# Substitutions in a minibinder against a TonB C-terminal domain

The starting design was a 67-residue minibinder that laid its first strand along a strand of its target, a TonB C-terminal domain-containing protein from Spirosoma pollinicola, with helices gripping on either side. All structures and outcomes here were predicted by computation, and none was measured.

Target sequence: MNPFGTYLRQNMKYPQAARQAQKEGKVFVNFIVNERGGIEEARVLKSLDSELDAEAVRLVQRMPAWTPGKVNGSVVACRYNLPIPFDL

Starting binder: SSSSFEFEMEIQFPKNARSAGREALESGPDTRTYRIKESGLTEEQVDEIMLEFMELPNEAAEKYANQ

Predicted structure:
């Protein structure tokens, strides 16, 4: 499995208008990793810029499967709040 | 001089499997929340932490959660 930073570098499409305006920072994306490791309900909690927000959600939605969490030996869904960094 | 990165994240688990699901994770009192904030990291260290959460979420949450 690729490290998260490698995934971002290989897949991020920095929106051209945001790059030209030199917009940088973090978009906080809230999402669920379901019992099968899939990503569900990705949404922005802490907005930065409308185009950067959209790219952050796209990146999260396309991540490879995560390992689901466990509680007392049972597989469960977990909720993450994860910053997606945009640095020029 | 040298770049340093801050890693900030939250993960929420349901408190038990019978209340697992999106509703449990939205109600708050039926979830356990781990908050991770680390400073002074290299980019490689941030990547390593993220990989641990992606592959071993329970262990990573216990290892990196700040009190």
């Amino acid at each position: 499995m690729n490290p998260f930073g490698t995934y971002l570098r290989q897949n991020m499409k920095y929106p051209q208008a945001a790059r030209q305006a030199q917009k940088e920072g973090k978009v906080f994306v809230n999402f669920i990793v379901n019992e099968r490791g899939g990503i569900e309900e990705a949404r922005v909690l802490k907005s930065l810029d409308s185009e950067l927000d959209a790219e952050a959600v796209r990146l999260v939605q396309r991540m490879p499967a995560w390992t689901p969490g466990k509680v007392n030996g049972s597989v469960v869904a977990c909720r993450y709040n994860l910053p997606i960094p945009f640095d020029l | 001089s040298s770049s340093s990165f801050e890693f900030e994240m939250e993960i929420q688990f349901p408190k038990n499997a019978r209340s697992a699901g999106r509703e449990a994770l939205e109600s708050g009192p039926d979830t356990r929340t781990y908050r991770i904030k680390e400073s002074g990291l290299t980019e490689e260290q941030v990547d390593e932490i993220m990989l641990e959460f992606m592959e071993l979420p329970n262990e990573a949450a216990e290892k990196y959660a700040n009190q």

Binder Glu10 and Gln12 paired through their backbones with target Asn81 and Arg79, while binder Met9, Ile11 and Phe13 lay against a surface formed by target Leu82, Tyr80, Cys78 and Val71. The binder's first helix reached target Glu40 and Glu41, and its second covered target Phe4 and Trp66. Each round was built on the incumbent, the best design up to that point.

## Round 1: L25P, M50W, L51E, M54Q

These four substitutions ranked far worse than the start, and no reliable binding pose emerged. Binder Met50 and Met54 had both rested on target Trp66. Tryptophan may have crowded that patch, glutamine made it more polar, and proline may have disrupted the first helix.

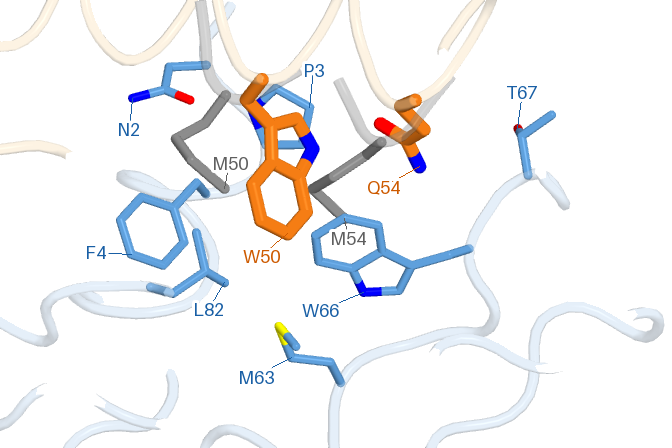
M50W and M54Q near target Phe4, Trp66 and Thr67, with old side chains gray, new ones orange and target residues blue. The close-ups each come from a single predicted structure, whose polar contacts are dashed; some don't hold up in repeat predictions, and the text doesn't count them.

## Round 2: E8F, M9S, F13Y

The variant scored far below the incumbent and could not be placed with confidence. Binder Met9 had covered target Tyr80 and Leu82, which a small, polar serine would do poorly. The changes at 8 and 13, facing target Phe28 and Val71 respectively, could also have contributed.

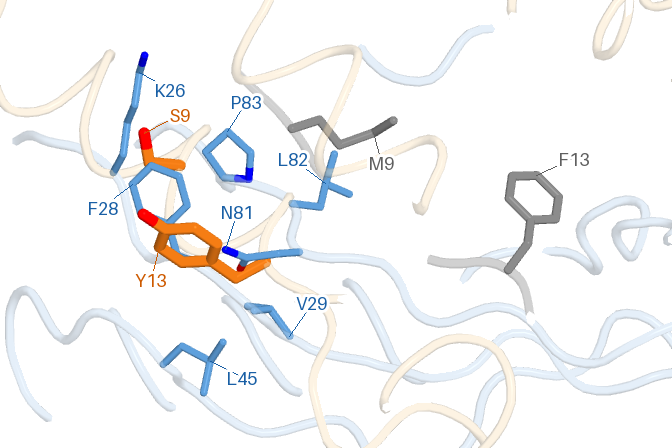
M9S and F13Y overlaid on the earlier pose, with target Phe28, Asn81 and Leu82.

## Round 3: M9A, E10D, E26M

This set was expected to hurt binding badly, and its pose was uncertain. Binder position 9 again lost bulk, aspartate put a poor strand former opposite target Asn81, and methionine could not keep binder Glu26's salt bridge to target Arg79.

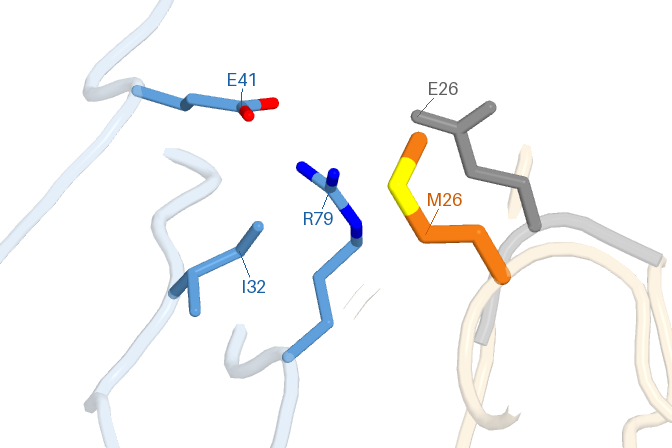
E26M beside target Ile32, Glu41 and Arg79.

## Round 4: L25F, E43A, P57Y

By the score, the result was far inferior, with no dependable placement. Binder Leu25 had fitted against target Ala77, Cys78 and Arg79, and binder Pro57 against target Thr67, so aromatic rings may have been too large. Alanine also removed the charge paired with target Arg9.

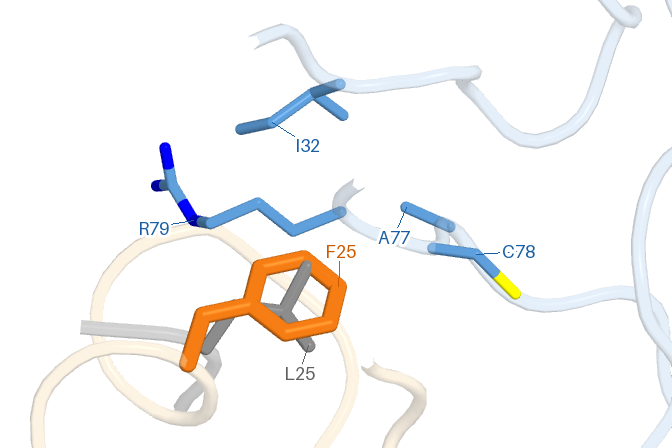
L25F next to target Ala77, Cys78 and Arg79.

## Round 5: I11K, N16Q, L51T, E55V

Together these ranked far worse and left the docking unresolved. I11K was my main suspect, since it put a charge where binder Ile11 had met target Cys78 and Tyr80. The other positions had made only glancing contacts or a hydrogen bond through the backbone.

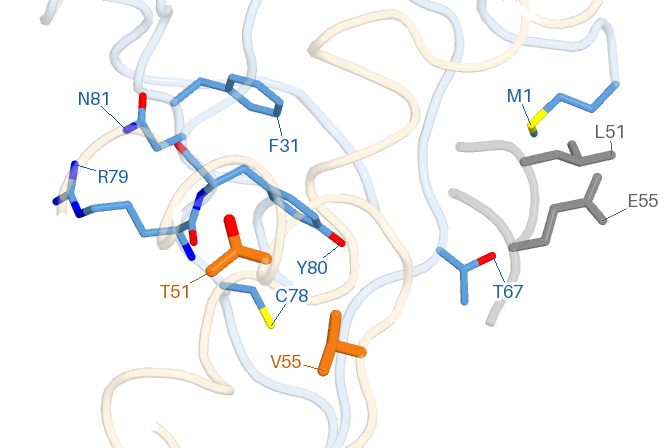
E55V and L51T superimposed on the earlier pose, with target Met1, Thr67 and Tyr80.

## Round 6: F13V, A20V, M54I, P57K

The design fell far below the incumbent in score, without a trustworthy pose. Valine shrank the binder side chain lying on target Val71 and Cys78. Branched isoleucine may also have fitted target Met1 and Trp66 less well than flexible methionine, but the effects could not be separated.

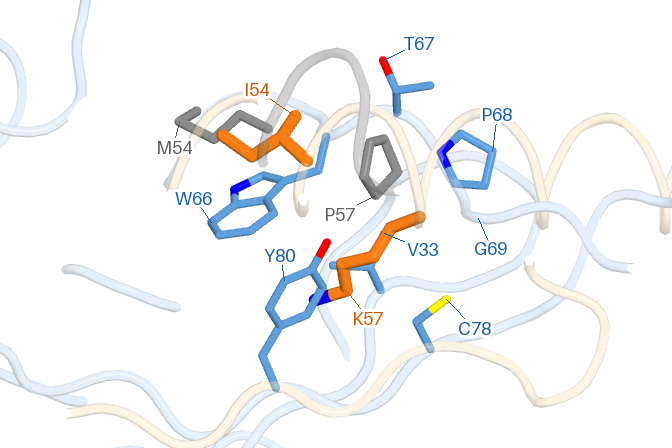
M54I and P57K laid over the earlier pose, with target Trp66, Thr67 and Pro68.

## Round 7: Q12E, F13I, L51R

This combination scored above the incumbent and replaced it. Binder Glu12 kept the backbone pairing with target Arg79 and now also lay against that residue, plausibly helped by their opposite charges. Binder Ile13 held target Cys78 but let go of Val71, so an aromatic ring was not essential there. Binder Arg51 had no consistent contact. All three were carried forward, with no way to divide the credit.

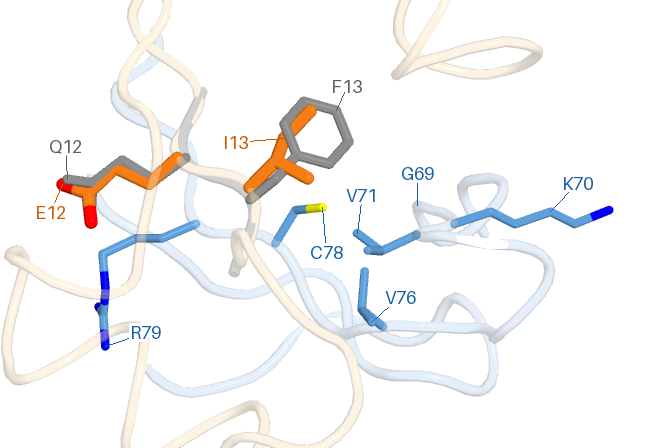
F13I and Q12E with target Val71, Cys78 and Arg79.

## Round 8: N16D, A17P, A20S

These loop substitutions ranked about level with the incumbent and were not kept. Binder Pro17 settled on target Val71, which alanine had only brushed. Binder Asp16 still just grazed that valine, and Ser20 found no steady partner.

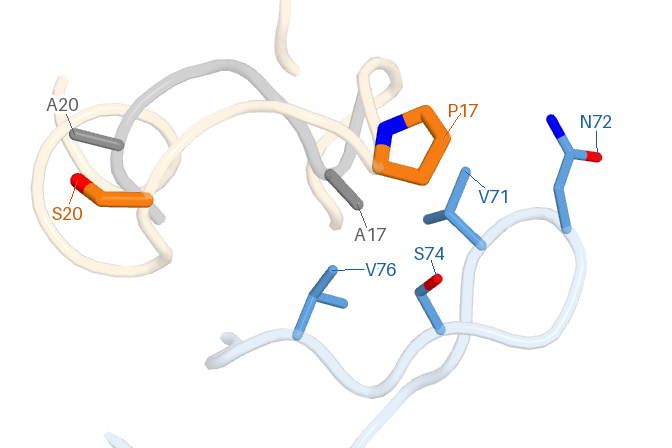
A17P and A20S near target Val71, Ser74 and Val76.

## Round 9: E10S, I11F, P14L, M54Y

A large drop in rank followed, and the model found no convincing pose. Three binder side chains grew: position 11 on target Cys78 and Tyr80, 14 on target Val76, and 54 on target Trp66. Crowding was a reasonable guess.

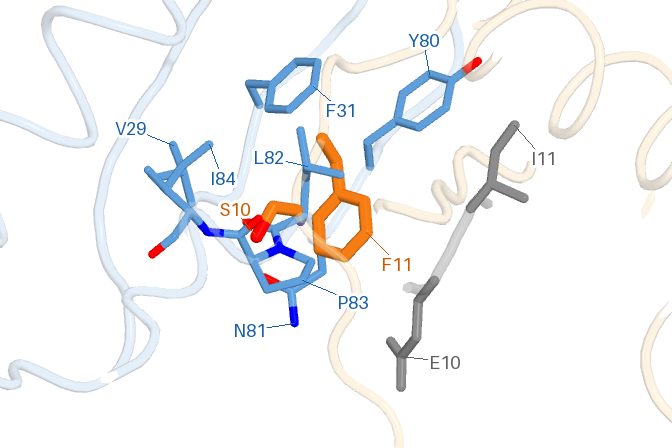
I11F and E10S placed on the earlier pose, with target Tyr80, Asn81 and Leu82.

## Round 10: E6Q, M9L, M50V

The trio proved far inferior by the score, and its position on the target was unclear. Binder Met9 and Met50 had both reached target Leu82, with Met50 also covering target Phe4 and Trp66. The replacements were still hydrophobic, which suggested that reach and shape mattered too.

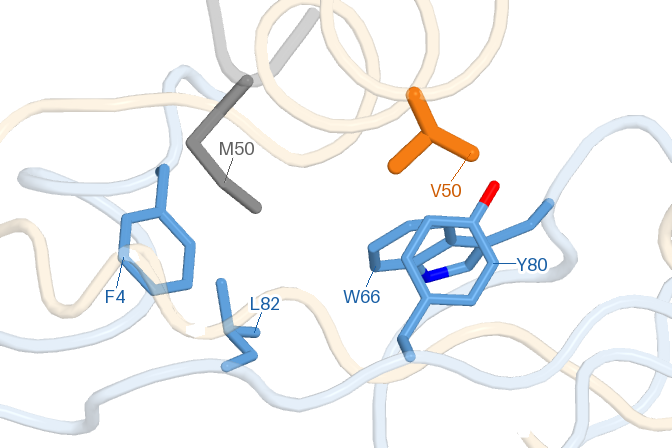
M50V overlaid on the earlier pose, among target Phe4, Trp66 and Leu82.

## Round 11: I11L, P14H, N16L

Predicted binding was hurt severely, and no firm pose remained. Leucine lacks the beta branching that suited binder Ile11 to a strand, and histidine replaced the compact proline on target Val76. Either could have unsettled the pairing.

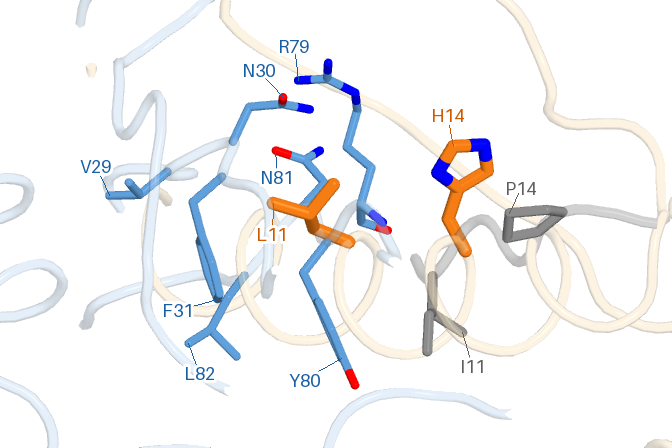
P14H and I11L superimposed on the earlier pose, with target Arg79, Tyr80 and Asn81.

## Round 12: E12D, A17S, R22M, E43A

This variant ranked far worse. It still docked, but in a shifted pose. Binder Met22 touched target Ile32 and Glu40 without arginine's salt bridges to Glu40 and Glu41. Binder Ala43 lost target Arg9, and Asp12 kept only the backbone bond to target Arg79. Unchanged binder Asp47 also came away from target Pro3 and Gly5. The charge pairs seemed to have helped hold the binder in place.

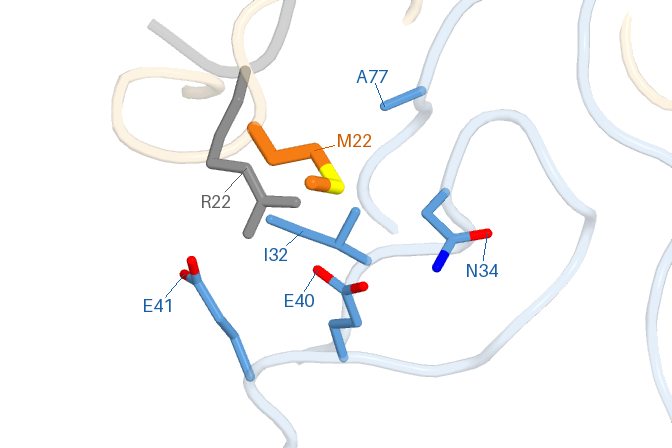
R22M beside target Ile32, Glu40 and Glu41.

## Round 13: E6D, E8Q, E10Y, L25I

Scoring far below the incumbent, this design had no credible pose. It altered three residues of the binder's first strand, including those facing target Phe28 and Asn81, and reshaped the leucine resting on target Ile32 and Ala77. The contacts singled out no cause.

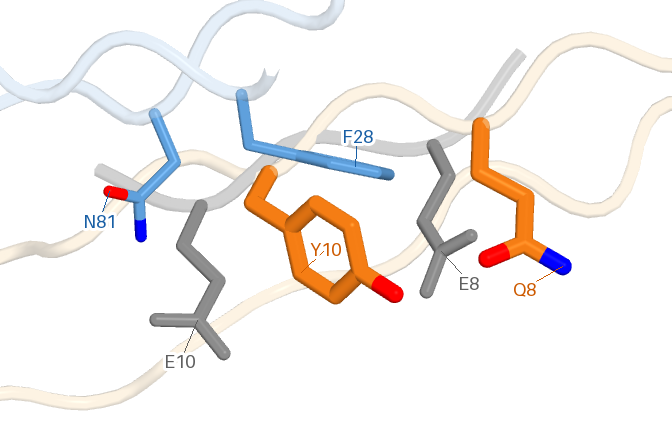
E10Y and E8Q with target Phe28 and Asn81.

## Round 14: E8P, R22K, P57R

These changes were expected to hurt greatly, and the binder could not be reliably positioned. Proline may have distorted the strand beside target Phe28. Lysine kept the charge at binder position 22, but may not have spanned target Glu40 and Glu41 as arginine had.

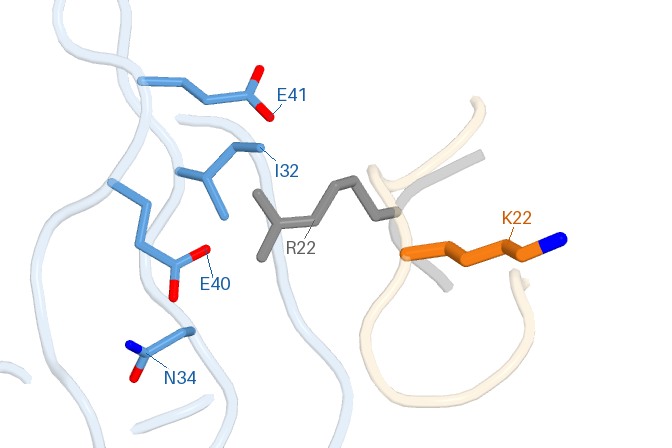
R22K near target Ile32, Glu40 and Glu41.

## Round 15: E12K, R22S, E43Q, M54I

The incumbent was far superior by the score, and the variant's pose was in doubt. Binder Lys12 would have faced the like charge of target Arg79. The changes at 22 and 43 removed the charges paired with target Glu40, Glu41 and Arg9.

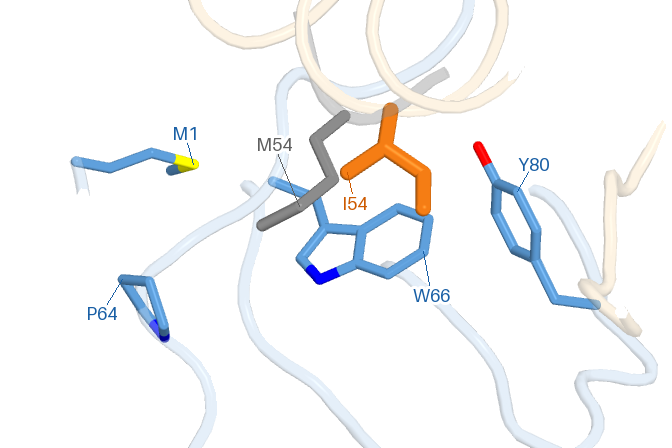
M54I laid over the earlier pose, with target Met1, Trp66 and Tyr80.

## Round 16: E8R, I11N, N58M

The ranking was far worse, with no settled pose. Asparagine at binder position 11 would have put a polar group against target Cys78 and Tyr80. Methionine could not supply the side-chain hydrogen bond from binder Asn58 to the backbone of target Lys70.

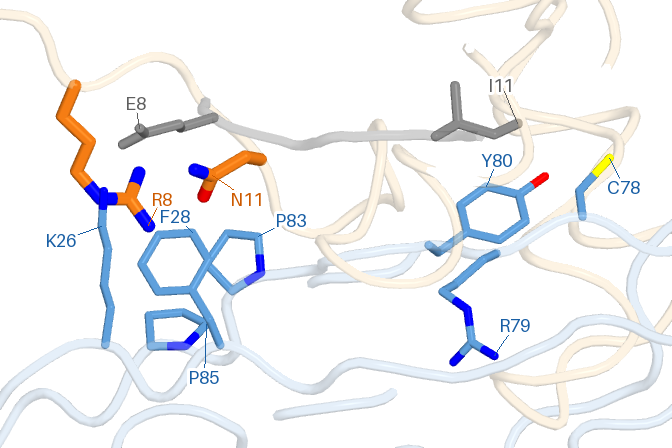
I11N and E8R placed on the earlier pose, with target Phe28, Cys78 and Tyr80.

## Round 17: A17P, A20S, P29K, E38K

This set ranked better and became the incumbent, so all four were kept. Binder Pro17 rested on target Ser74, while Ser20 hydrogen-bonded to target Glu35 and paired with the backbone of target Ala77. Binder Arg22 traded target Ile32 and Glu41 for Ala77 and a salt bridge to Glu35.

Neither lysine contacted the target steadily. Yet A17P and A20S had brought no gain alongside N16D in round 8, so the loop's benefit apparently depended on context. The lysines may have acted indirectly, or Asp16 may have masked the gain earlier.

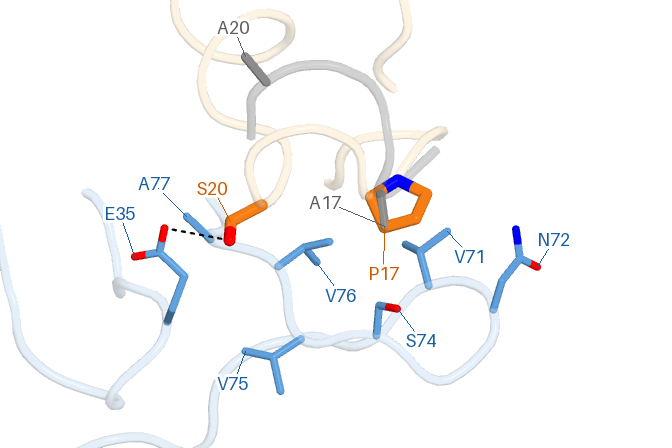
A17P and A20S with target Glu35, Ser74 and Ala77.

## Round 18: E12D, S20A, F53L

The variant scored below the new incumbent. The shorter binder Asp12 kept its backbone bond to target Arg79 but lost the salt bridge that Glu12 had by then formed. Binder Ala20 gave up target Glu35 and Ala77, and Ile11 slipped off target Cys78. Position 53 only skimmed target Trp66 and Tyr80 before and after, making the lost contacts the likelier explanation.

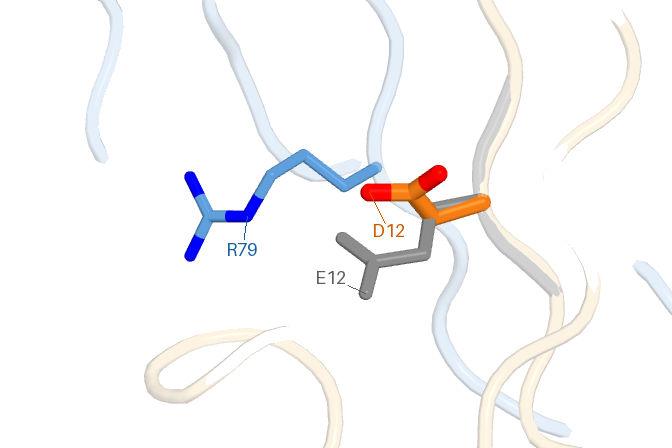
E12D opposite target Arg79.

## Round 19: E8I, I11M, D47E, N58F

These substitutions came out far inferior by the score. Binder Ile8 moved from target Phe28 to Pro83, and Met11 held target Tyr80 but not Cys78. Binder Glu47 kept its bond to target Gly5 but left Pro3, while Phe58 lost the hydrogen bond to target Lys70. Binder Ser20 also parted from the backbone of target Ala77. New contacts from binder Ile13 to target Val71 and Val76 evidently did not compensate.

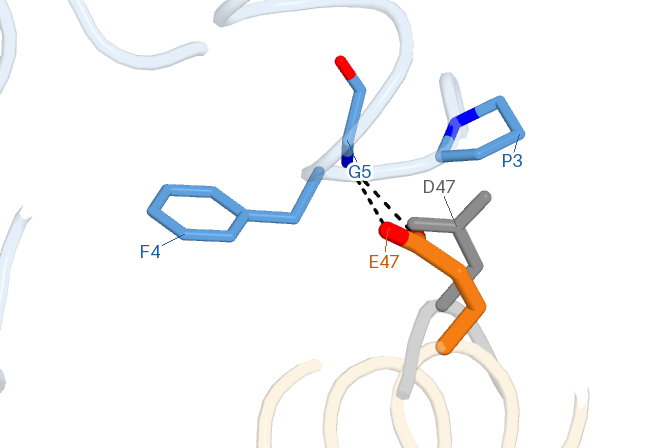
D47E beside target Pro3, Phe4 and Gly5.

## The best design and what the target favors

The round 17 design was the best overall, carrying Q12E, F13I, A17P, A20S, P29K, E38K and L51R. It ranked far better than the start, with a confidently predicted interface.

Final binder: SSSSFEFEMEIEIPKNPRSSGREALESGKDTRTYRIKKSGLTEEQVDEIMREFMELPNEAAEKYANQ

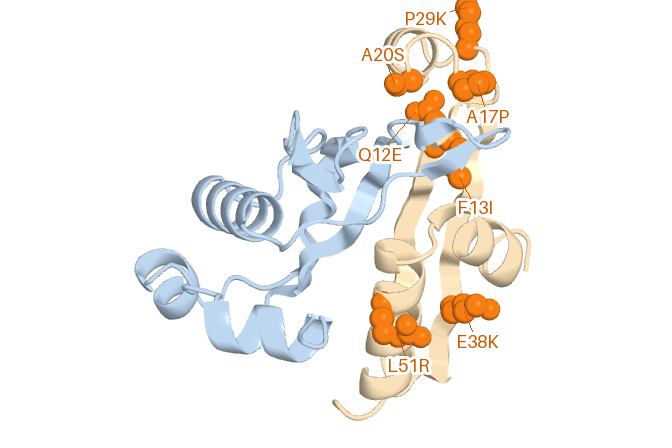
The final complex, with the target pale blue, the binder pale orange and side chains that differ from the start as orange spheres.

Every round changed several residues, so preferences at single positions remained inferences. The predictions favored a binder strand paired through positions 10 and 12 with target Asn81 and Arg79. They favored hydrophobic side chains of fitting shape on the target's Cys78, Tyr80, Leu82 and Trp66 surface: binder Met9, Ile11, Ile13, Leu25, Met50 and Met54. Every variant that changed 9, 11, 25, 50 or 54 ranked far worse, even when the swap was conservative.

Around that core, they favored binder Glu12 for target Arg79, Arg22 for target Glu35 and Glu40, and Glu43 for target Arg9. Short polar side chains suited binder positions 20, 47 and 58, which bonded to target Glu35 and the backbones of Gly5 and Lys70. They disfavored bulky or polar replacements in the hydrophobic core, and shortening, neutralizing or reversing the paired charges.